User: What is the target here?

Model: It is a STAS domain-containing protein from an unclassified Neptuniibacter, and the sequence may be just one domain of it. The binder is a nanobody. Both chains are numbered sequentially from their first residue, so nanobody positions don't follow an antibody numbering scheme.

Target sequence: MIQTHLNQDNQELTISIGERFDYSIHKAFRDAYRDIKTPRTNIAINLSSTKFIDSSALGMLLIAKEHVENINGKVTLVRPSETALRILKLANFDQLFKVV

User: Which part of it does the nanobody cover?

Model: A mostly helical surface. Its greasy part includes Leu58, Met60, Leu62, Ile63, Leu90 and Leu96. Around that lie positive residues (Lys27, Arg30, Arg34, Lys65, Arg86) and negative ones (Glu66, Glu69), with Tyr23 and His26 along one side. Every structure and every verdict on binding we discuss is a model's prediction; no assay has measured any of it.

User: This is the starting nanobody, our first reference.

Starting design: EVQLVESGGGLVQPGGSLRLSCAASGFTYSNYYTAWFRQAPGKEREGVSGIFSRSGRTYYADSVKGRFTISSDNAKNTVYLQMNSLRPEDTAVYYCARFNLDGDDDDPEFGKIYWGKGTLVTVSS

The predicted pose of the binder on its target:
């Protein structure tokens, strides 16, 4: 399950991920951002409730990054758990993405 | 069967250069991310550089910026890592990995990661 919120004051889309970040949310995740074309729109991916993340989620993040950078925005990963952060670091994603 | 084969490793003196290649066979998708990782003895594997197949966007670890350049020849299904100004701390086994980014909503191949067997780089006087 994911939830989305667009803050028009700062042009930031927040995508909040539930317990599992895996292929089961692939379509919903893509649909959350794929129609965003406003220049300099940023995406925050809130991982604060996420307990599981796998290689399909890494692929989803890479596609989101490429999409957002094409419109000169940035993708930020917000509050990953220690376990999620370890998986992200193994794939060098803590250097690809801003992690807060 | 998808295979990634690294080549170009070897022994080089500090300040020298090497060019690594990562040749993919059996991989027919057009949207992917290829990255170089390295692992020195007794250390955790770390990311070095990566490149997107469609946009050509590149990324580098801070420790290699300005010294290493990643590039691709998509017609040859090969990604290169040009390593210049090599230092003893660059000594490691270098692996390439490829993340499949192609696939529709139900494609089980989406997100699969393929790894090479690695090529050894030794920087020593």
């Amino acid at each position: 399950m994911i939830q989305t919120h667009l803050n028009q004051d700062n042009q930031e889309l927040t995508i909040s991920i539930g317990e599992r970040f895996d292929y089961s949310i692939h379509k919903a995740f893509r649909d959350a951002y794929r129609d965003i074309k406003t220049p300099r729109t940023n995406i925050a991916i809130n991982l604060s409730s996420t307990k599981f993340i796998d290689s399909s989620a890494l692929g989803m993040l890479l596609i989101a990054k490429e999409h957002v950078e094409n419109i000169n925005g940035k993708v930020t990963l917000v509050r990953p758990s220690e376990t999620a952060l370890r998986i992200l670091k193994l794939a060098n994603f803590d250097q690809l993405f801003k992690v807060v | 069967e998808v295979q990634l084969v690294e080549s170009g490793g070897g022994l080089v003196q500090p300040g020298g250069s090497l060019r690594l290649s990562c040749a993919a066979s059996g991989f027919t998708y057009s949207n992917y991310y290829t990255a170089w990782f390295r692992q020195a003895p007794g250390k955790e594997r770390e990311g070095v550089s990566g490149i997107f197949s469609r946009s050509g966007r590149t990324y580098y670890a801070d420790s290699v910026k300005g010294r290493f350049t990643i590039s691709s020849d998509n017609a040859k299904n090969t990604v290169y890592l040009q390593m210049n100004s090599l230092r003893p701390e660059d000594t490691a086994v270098y692996y390439c990995a490829r993340f499949n980014l192609d696939g529709d909503d139900d494609d089980p191949e989406f997100g699969k990661i393929y790894w090479g067997k690695g090529t050894l780089v030794t920087v020593s006087s």

Is the Leu101→Arg, Phe110→Tyr, Ile113→His variant a stronger or weaker binder than the reference? All three positions are in CDR3. Leu101 packs against the target's Gly59, Leu62 and Ile63, Phe110 covers Tyr23, His26, Ser56, Gly59, Met60 and Ile63, and Ile113 sits against Ser55.

Model: Much weaker, by prediction. The model finds no pose it trusts, so there are no new contacts to read. Likely the swaps bring too much charge and polarity to a greasy surface, but the trio can't say which one matters most. The reference stays.

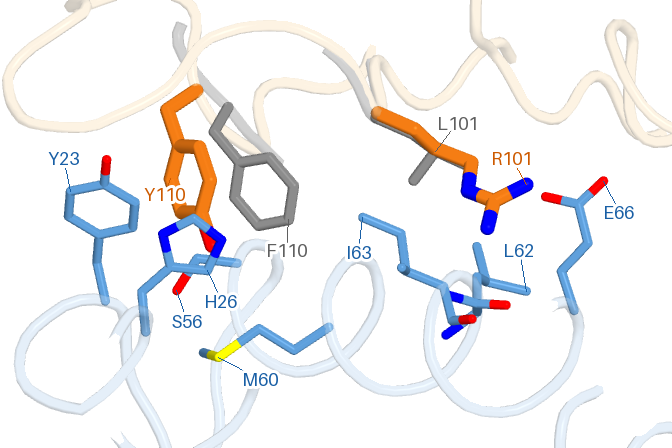
Leu101→Arg and Phe110→Tyr laid onto the earlier pose, with the old side chains in gray, the new ones in orange and target residues including His26, Met60, Leu62 and Glu66 in blue. In every panel, a dashed line is a polar contact in that particular model; a bond that most other predictions lack is treated as absent in the text.

User: I'm planning to introduce Arg57→Pro, Leu101→Thr and Ile113→Leu into the same reference. What happens to binding? In CDR2, Arg57 hydrogen-bonds to the backbone of target Glu69 and packs on that residue. Leu101 and Ile113 have the contacts I just described.

Model: Predicted binding drops sharply, again without a dependable pose. Proline can't offer arginine's charge, and threonine is smaller and more polar than leucine. Either could contribute, but the swaps aren't separated here. The reference is unchanged.

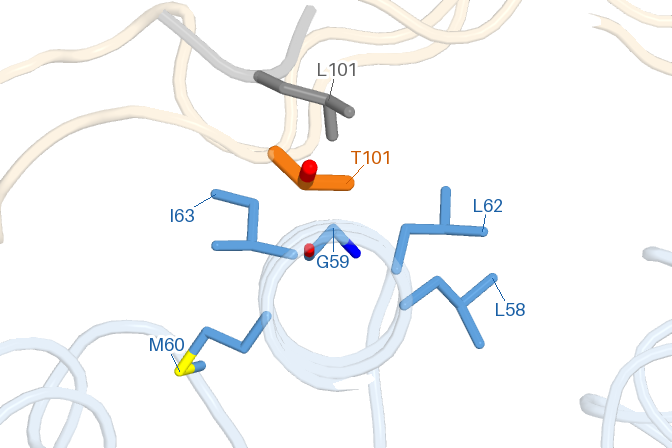
Leu101→Thr laid onto the earlier pose, near target residues Leu58, Gly59, Met60, Leu62 and Ile63.

User: Does Phe52→Asn with Asp106→Trp and Asp107→Trp make this a better binder? Phe52, in CDR2, packs on the target's Leu62 and Glu66. The two CDR3 aspartates each make a backbone hydrogen bond to Tyr23.

Model: No, a far worse one in the prediction. Asn52 still touches Glu66 but loses Leu62. Trp106 finds no lasting contact, and Trp107 packs on Tyr23, with both backbone hydrogen bonds gone. Nearby, Ser55 loses its backbone hydrogen bond to Glu66 and its packing there, while Asp104 trades a backbone hydrogen bond to Tyr23 for a salt bridge with Arg30. One plausible factor is that a small polar asparagine can't replace an aromatic ring against Leu62. We keep the reference.

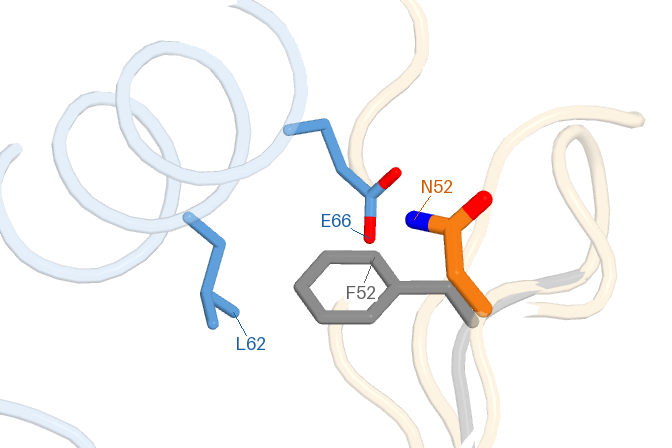
Phe52→Asn beside target residues Leu62 and Glu66.

User: Is the Arg57→Ala, Asn100→Pro, Phe110→Leu variant stronger or weaker than the reference? Arg57 has its Glu69 contacts, Asn100 in CDR3 touches nothing steadily, and Phe110 has its broad packing from Tyr23 to Ile63.

Model: Stronger, the model predicts, so this variant becomes the reference. The swapped residues themselves do little: Ala57 makes no steady contact, Pro100 only grazes Ile63, and Leu110 packs on Ile63 alone. But the whole pose shifts. Asn31 now hydrogen-bonds to Glu66, and framework Glu44 forms a salt bridge with Arg86 and packs on Leu90, while Ser55 gives up its contacts with Glu66. The gain may come from those new contacts, though which swap allows the shift is unknown.

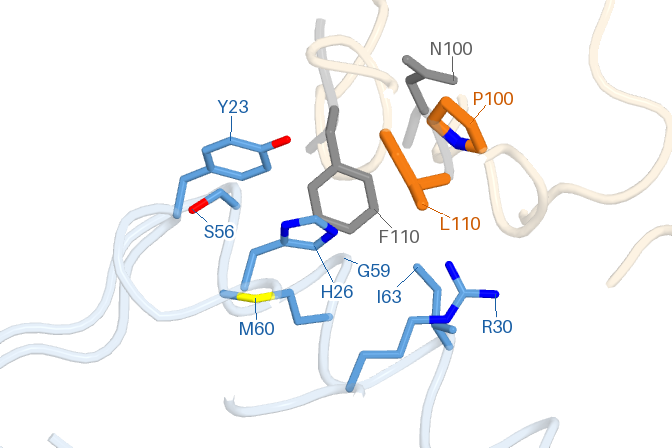
Phe110→Leu and Asn100→Pro, with target residues Tyr23, His26, Met60 and Ile63 among those drawn.

User: From this new reference, I'm planning Asn31→Leu, Leu101→Phe and Leu110→Phe. What happens to binding? Asn31, in CDR1, holds that hydrogen bond to Glu66. Leu101 now packs on Leu62 and Ile63, and Leu110 on Ile63.

Model: Binding is predicted to fall steeply, and the pose can't be trusted. A leucine side chain can't hydrogen-bond to Glu66 as asparagine does, which may be part of it. The two phenylalanines could matter too, so no single swap takes the blame. The reference holds.

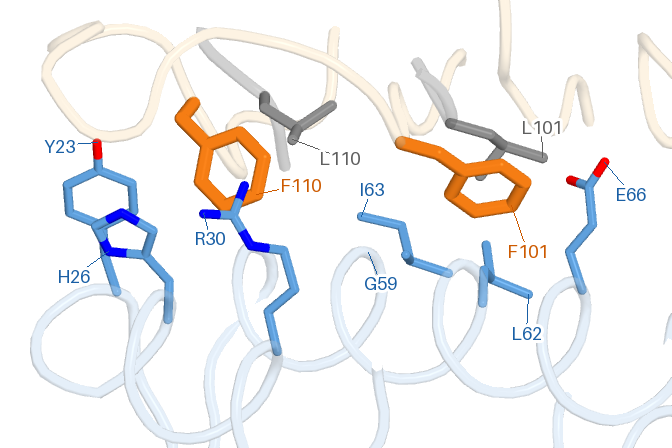
Leu110→Phe and Leu101→Phe near target residues including Tyr23, Leu62, Ile63 and Glu66.

User: Does Tyr59→Trp with Asp105→Trp and Asp107→Trp make it a better binder? Tyr59 in CDR2 hydrogen-bonds to Lys65 and packs on Gln95 and Leu96. Asp105 forms salt bridges with Arg30 and Arg34, although the target's own Asp31 is close by. Asp107 makes a backbone hydrogen bond to Tyr23.

Model: No, the prediction is much worse. Trp59 keeps only Leu96. Trp105 packs on Lys27 and Arg30 and makes a backbone hydrogen bond to His26, but both salt bridges are gone. Trp107 keeps its backbone bond. Leu110 leaves Ile63 for Tyr23 and a backbone hydrogen bond to Ser56, and Gly111 gains one to Ser55. Losing negative charge opposite two arginines is a likely cost, though the three swaps came together. The reference stays put.

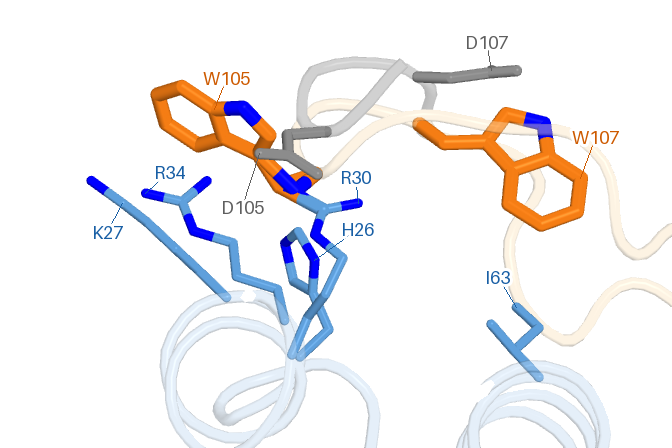
Asp105→Trp and Asp107→Trp near target residues His26, Lys27, Arg30, Arg34 and Ile63.

User: Is the Ala57→Arg, Asp102→Gly, Leu110→Phe variant stronger or weaker than the reference? Ala57 and Asp102 have no steady target contact, and Leu110 packs on Ile63.

Model: Much weaker, as predicted. Oddly, Phe110 gains packing, reaching His26 and Met60 as well as Ile63. Arg57 and Gly102 still touch nothing steadily, and the only listed loss is a hydrogen bond from the nanobody's Asp62 to Gln95. These contacts don't explain so large a drop. The reference is kept.

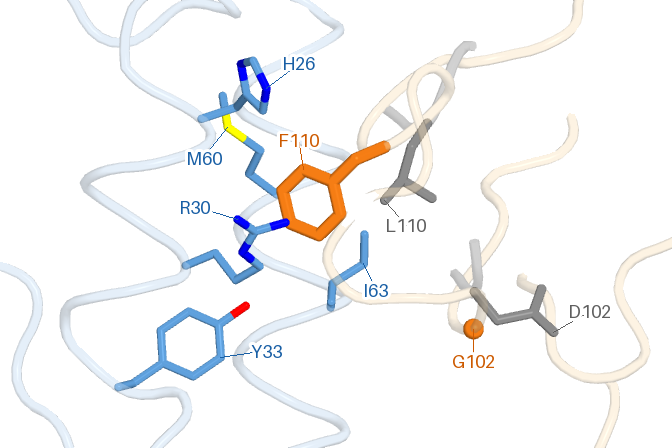
Leu110→Phe and Asp102→Gly, with target residues His26, Arg30, Tyr33, Met60 and Ile63.

User: I'm planning Asn31→Phe, Tyr33→His and Leu101→Tyr. What happens to binding? Asn31 bonds to Glu66, Tyr33 in CDR1 packs on Leu62 and Leu96, and Leu101 packs on Leu62 and Ile63.

Model: A large predicted decrease, with no reliable pose. All three swaps disturb residues that face Leu62 or Glu66. Phenylalanine can't supply asparagine's hydrogen bond, and histidine is a smaller, more polar ring than tyrosine, so either may hurt. The reference doesn't change.

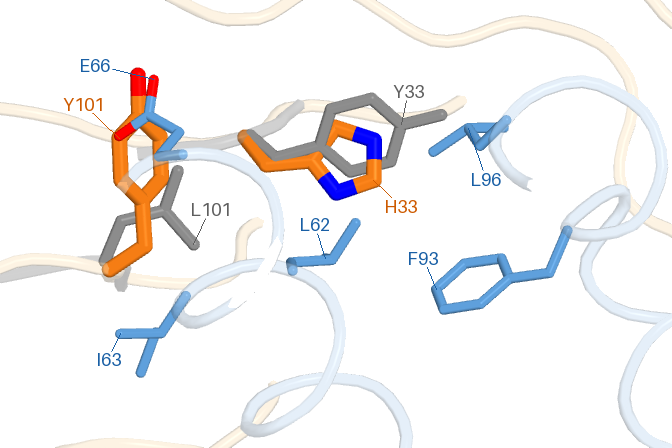
Leu101→Tyr and Tyr33→His laid onto the earlier pose, near target residues Leu62, Ile63, Glu66, Phe93 and Leu96.

User: Does Gly111→Leu, by itself, make this a better binder? Gly111 in CDR3 has no side chain to offer and only skims Ser55, Ser56 and Gly59.

Model: Yes, it is predicted to, and it becomes the reference. Leu111 packs on Tyr23, His26, Ser56, Gly59 and Met60, while Leu101 stops packing on Ile63. With only one swap, the credit is clear: a greasy side chain probably buries surface that glycine leaves open.

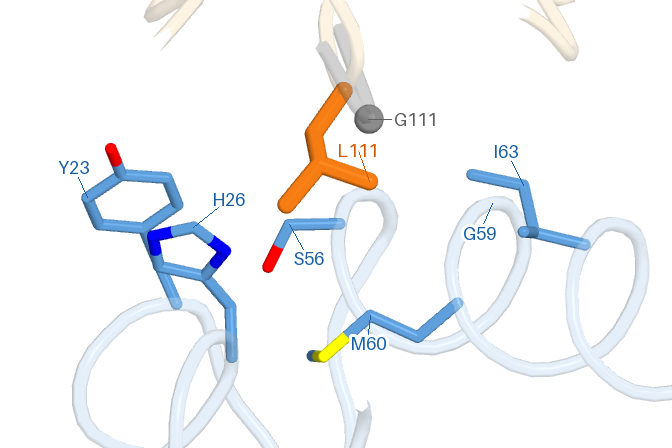
Gly111→Leu among target residues Tyr23, His26, Ser56, Gly59, Met60 and Ile63.

User: Building on that, is the Arg54→Tyr, Phe99→Val, Leu110→Asp variant stronger or weaker? Arg54 in CDR2 just brushes Glu66, Phe99 in CDR3 packs on Leu62, and Leu110 packs on Ile63.

Model: Far weaker in the prediction, and the pose is lost. Aspartate puts a negative charge where leucine met Ile63, and valine is much smaller than phenylalanine. Both are reasonable suspects, but neither is isolated. The Leu111 design remains the reference.

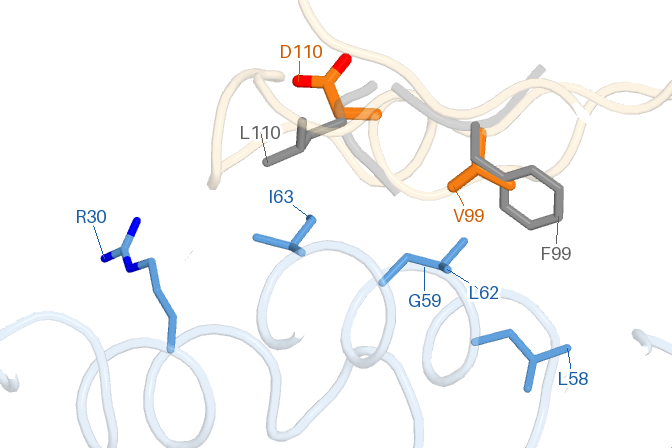
Phe99→Val and Leu110→Asp near target residues Arg30, Leu58, Gly59, Leu62 and Ile63.

User: I'm planning Asn31→Leu, Leu101→Phe and Leu111→Pro. What happens to binding? Asn31 still bonds to Glu66, Leu101 packs on Leu62, and Leu111 has the wide packing it just gained.

Model: Binding is predicted to collapse, with no credible pose. Proline is smaller than leucine and probably can't fill the same space. The other two swaps also sat together in an earlier failing trio, so the damage can't be assigned. No change of reference.

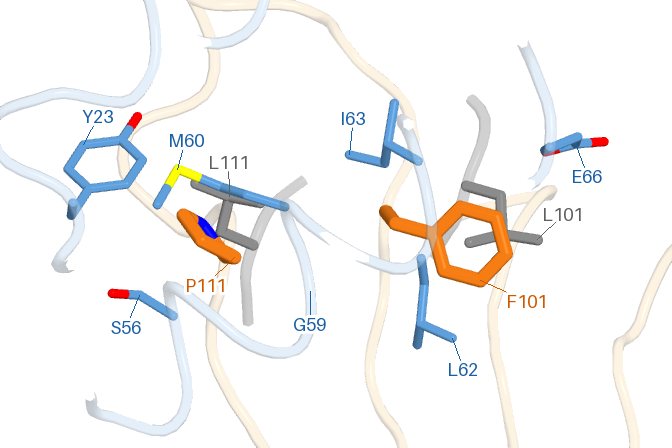
Leu111→Pro and Leu101→Phe, with target residues Tyr23, Met60, Leu62 and Glu66 among those drawn.

User: Does Pro100→Asn alone make it a better binder? Pro100 just grazes Ile63.

Model: No, it's predicted to be about the same. Asn100 has no steady contact. Around it, Phe52 adds packing on Glu66, Leu101 regains Ile63, and Gly103 makes a backbone hydrogen bond to Arg30. In exchange, Leu110 loses Ile63 and Leu111 loses Ser56. These changes may simply offset one another. The reference keeps Pro100.

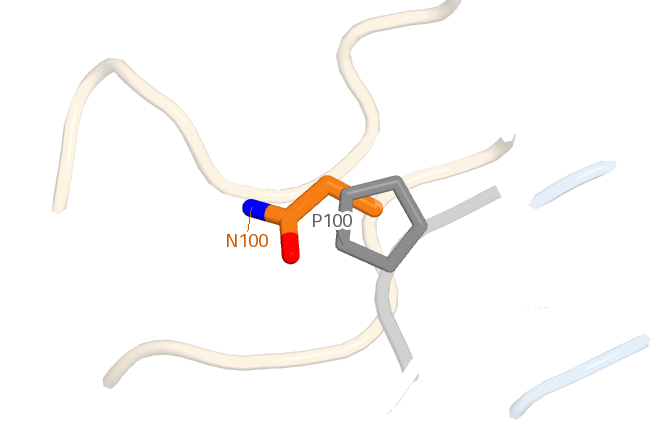
Pro100→Asn, with no target residue close enough to be drawn.

User: Is the Phe99→Tyr variant stronger or weaker than the reference? Phe99 packs on Leu62.

Model: Neither; the model puts it level. Tyr99 still packs on Leu62. The two residues share an aromatic ring of similar size, which probably explains the tie. The reference keeps Phe99.

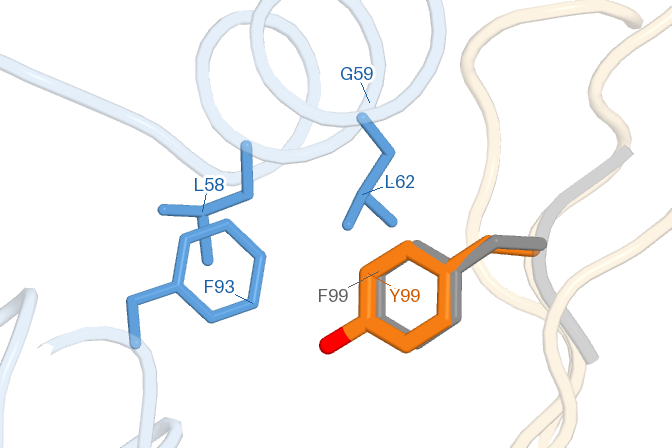
Phe99→Tyr near target residues Leu58, Gly59, Leu62 and Phe93.

User: I'm planning Leu110→Phe, Leu111→Phe and Ile113→Met. What happens to binding? Leu110 packs on Ile63, Leu111 on Tyr23, His26, Ser56, Gly59 and Met60, and Ile113 on Ser55.

Model: Predicted binding stays roughly where it is. Phe110 keeps Ile63, Met113 keeps Ser55, and Phe111 keeps Tyr23, His26 and Met60 but not Ser56 or Gly59. Phe99 adds Leu58 and Gly59, and Leu101 regains Ile63, while Asp105 loses its salt bridge with Arg34. All three swaps trade one greasy side chain for another, which likely preserves the character of the contact. The reference stands.

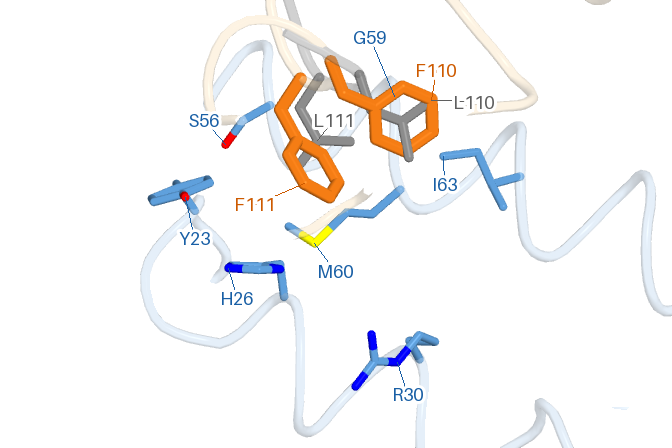
Leu111→Phe and Leu110→Phe, with target residues including Tyr23, His26, Met60 and Ile63.

User: Does Leu101→Arg, this time alone, make it a better binder? Leu101 packs on Leu62.

Model: No, a far worse one by prediction. Arg101 does find partners: a salt bridge and packing with Glu66, and a hydrogen bond to the backbone of Leu62. But Tyr59 loses its hydrogen bond to Lys65, Asp62 loses Gln95, and Asp105 loses its salt bridge with Arg30, while Phe99 gains only Leu58. A charged side chain probably suits this greasy spot poorly, even with Glu66 in reach. The reference remains.

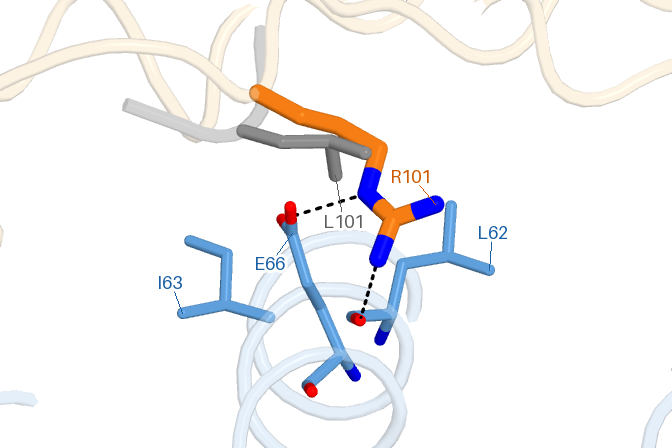
Leu101→Arg beside target residues Leu62, Ile63 and Glu66.

User: Is the Asp105→Glu, Leu110→Tyr, Lys112→Arg variant stronger or weaker than the reference? Asp105 bridges to Arg30 and Arg34, Leu110 packs on Ile63, and Lys112 in CDR3 has no steady contact.

Model: Stronger, according to the prediction, and it takes over as the reference. Glu105 keeps the salt bridge with Arg34 but not Arg30, Tyr110 packs on His26 instead of Ile63, and Arg112 still touches nothing steadily. Leu101 packs on Ile63 again. The first and last swaps preserve charge, which fits a tolerated change, but the contacts don't show which swap brings the gain.

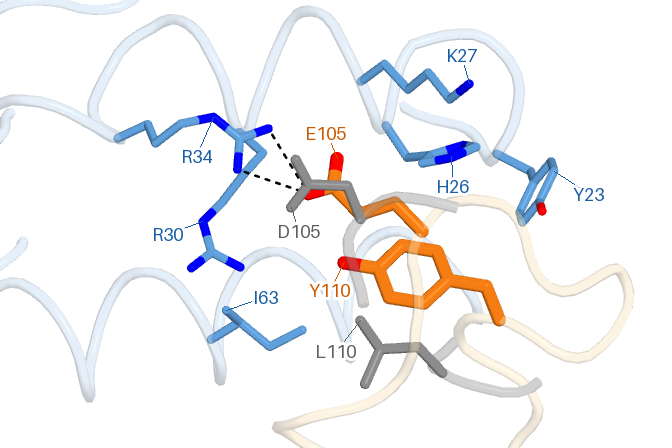
Asp105→Glu and Leu110→Tyr near target residues Tyr23, His26, Lys27, Arg30, Arg34 and Ile63.

User: So which design is the best overall?

Model: That last one. It differs from the start by Arg57→Ala, Asn100→Pro, Asp105→Glu, Phe110→Tyr, Gly111→Leu and Lys112→Arg. It is predicted to bind far better than the start, with a confidently modelled interface.

Final design: EVQLVESGGGLVQPGGSLRLSCAASGFTYSNYYTAWFRQAPGKEREGVSGIFSRSGATYYADSVKGRFTISSDNAKNTVYLQMNSLRPEDTAVYYCARFPLDGDEDDPEYLRIYWGKGTLVTVSS

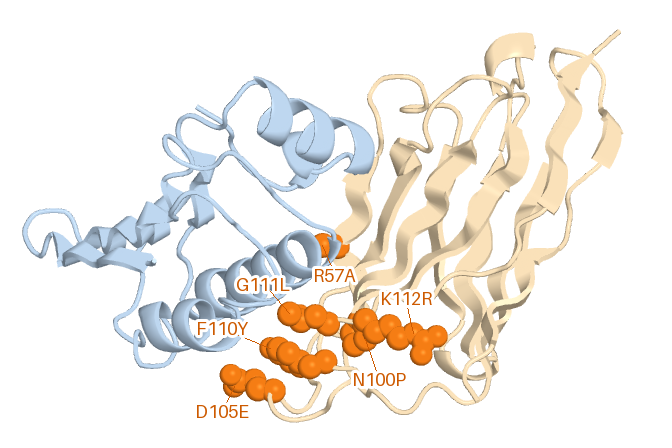
The whole final complex, with the target in pale blue, the binder in pale orange and the side chains that differ from the start as orange spheres.

User: What does this target want from a binder?

Model: The predictions favor a greasy centre with charges placed around it. At the centre, position 101 should stay leucine, facing Leu62 and Ile63. Arginine there is harmful even alone, while threonine, phenylalanine and tyrosine appear only in failing combinations. Position 111 wants a large greasy side chain against Tyr23, His26 and Met60: leucine clearly beats glycine, and phenylalanine is tolerated in a trio. Position 99 takes phenylalanine or tyrosine equally well against Leu62.

Aromatic residues at 33, 52 and 59 also cover Leu62 and Leu96, and every variant that changes one does much worse, though always alongside other swaps. With the same caveat, keep Asn31 for its hydrogen bond to Glu66.

At the edge, position 105 favors an acid facing Arg34; tryptophan there appears only in a failing trio. Glu44 pairs with Arg86, and Asp106 with Lys27 in the final model.

Some positions are forgiving. Position 110 accepts leucine, phenylalanine or tyrosine in some contexts, position 113 accepts isoleucine or methionine, and position 100 accepts proline or asparagine. Above all, avoid a charge at 101, and be wary of one at 110, where aspartate has been tried only in a failing trio.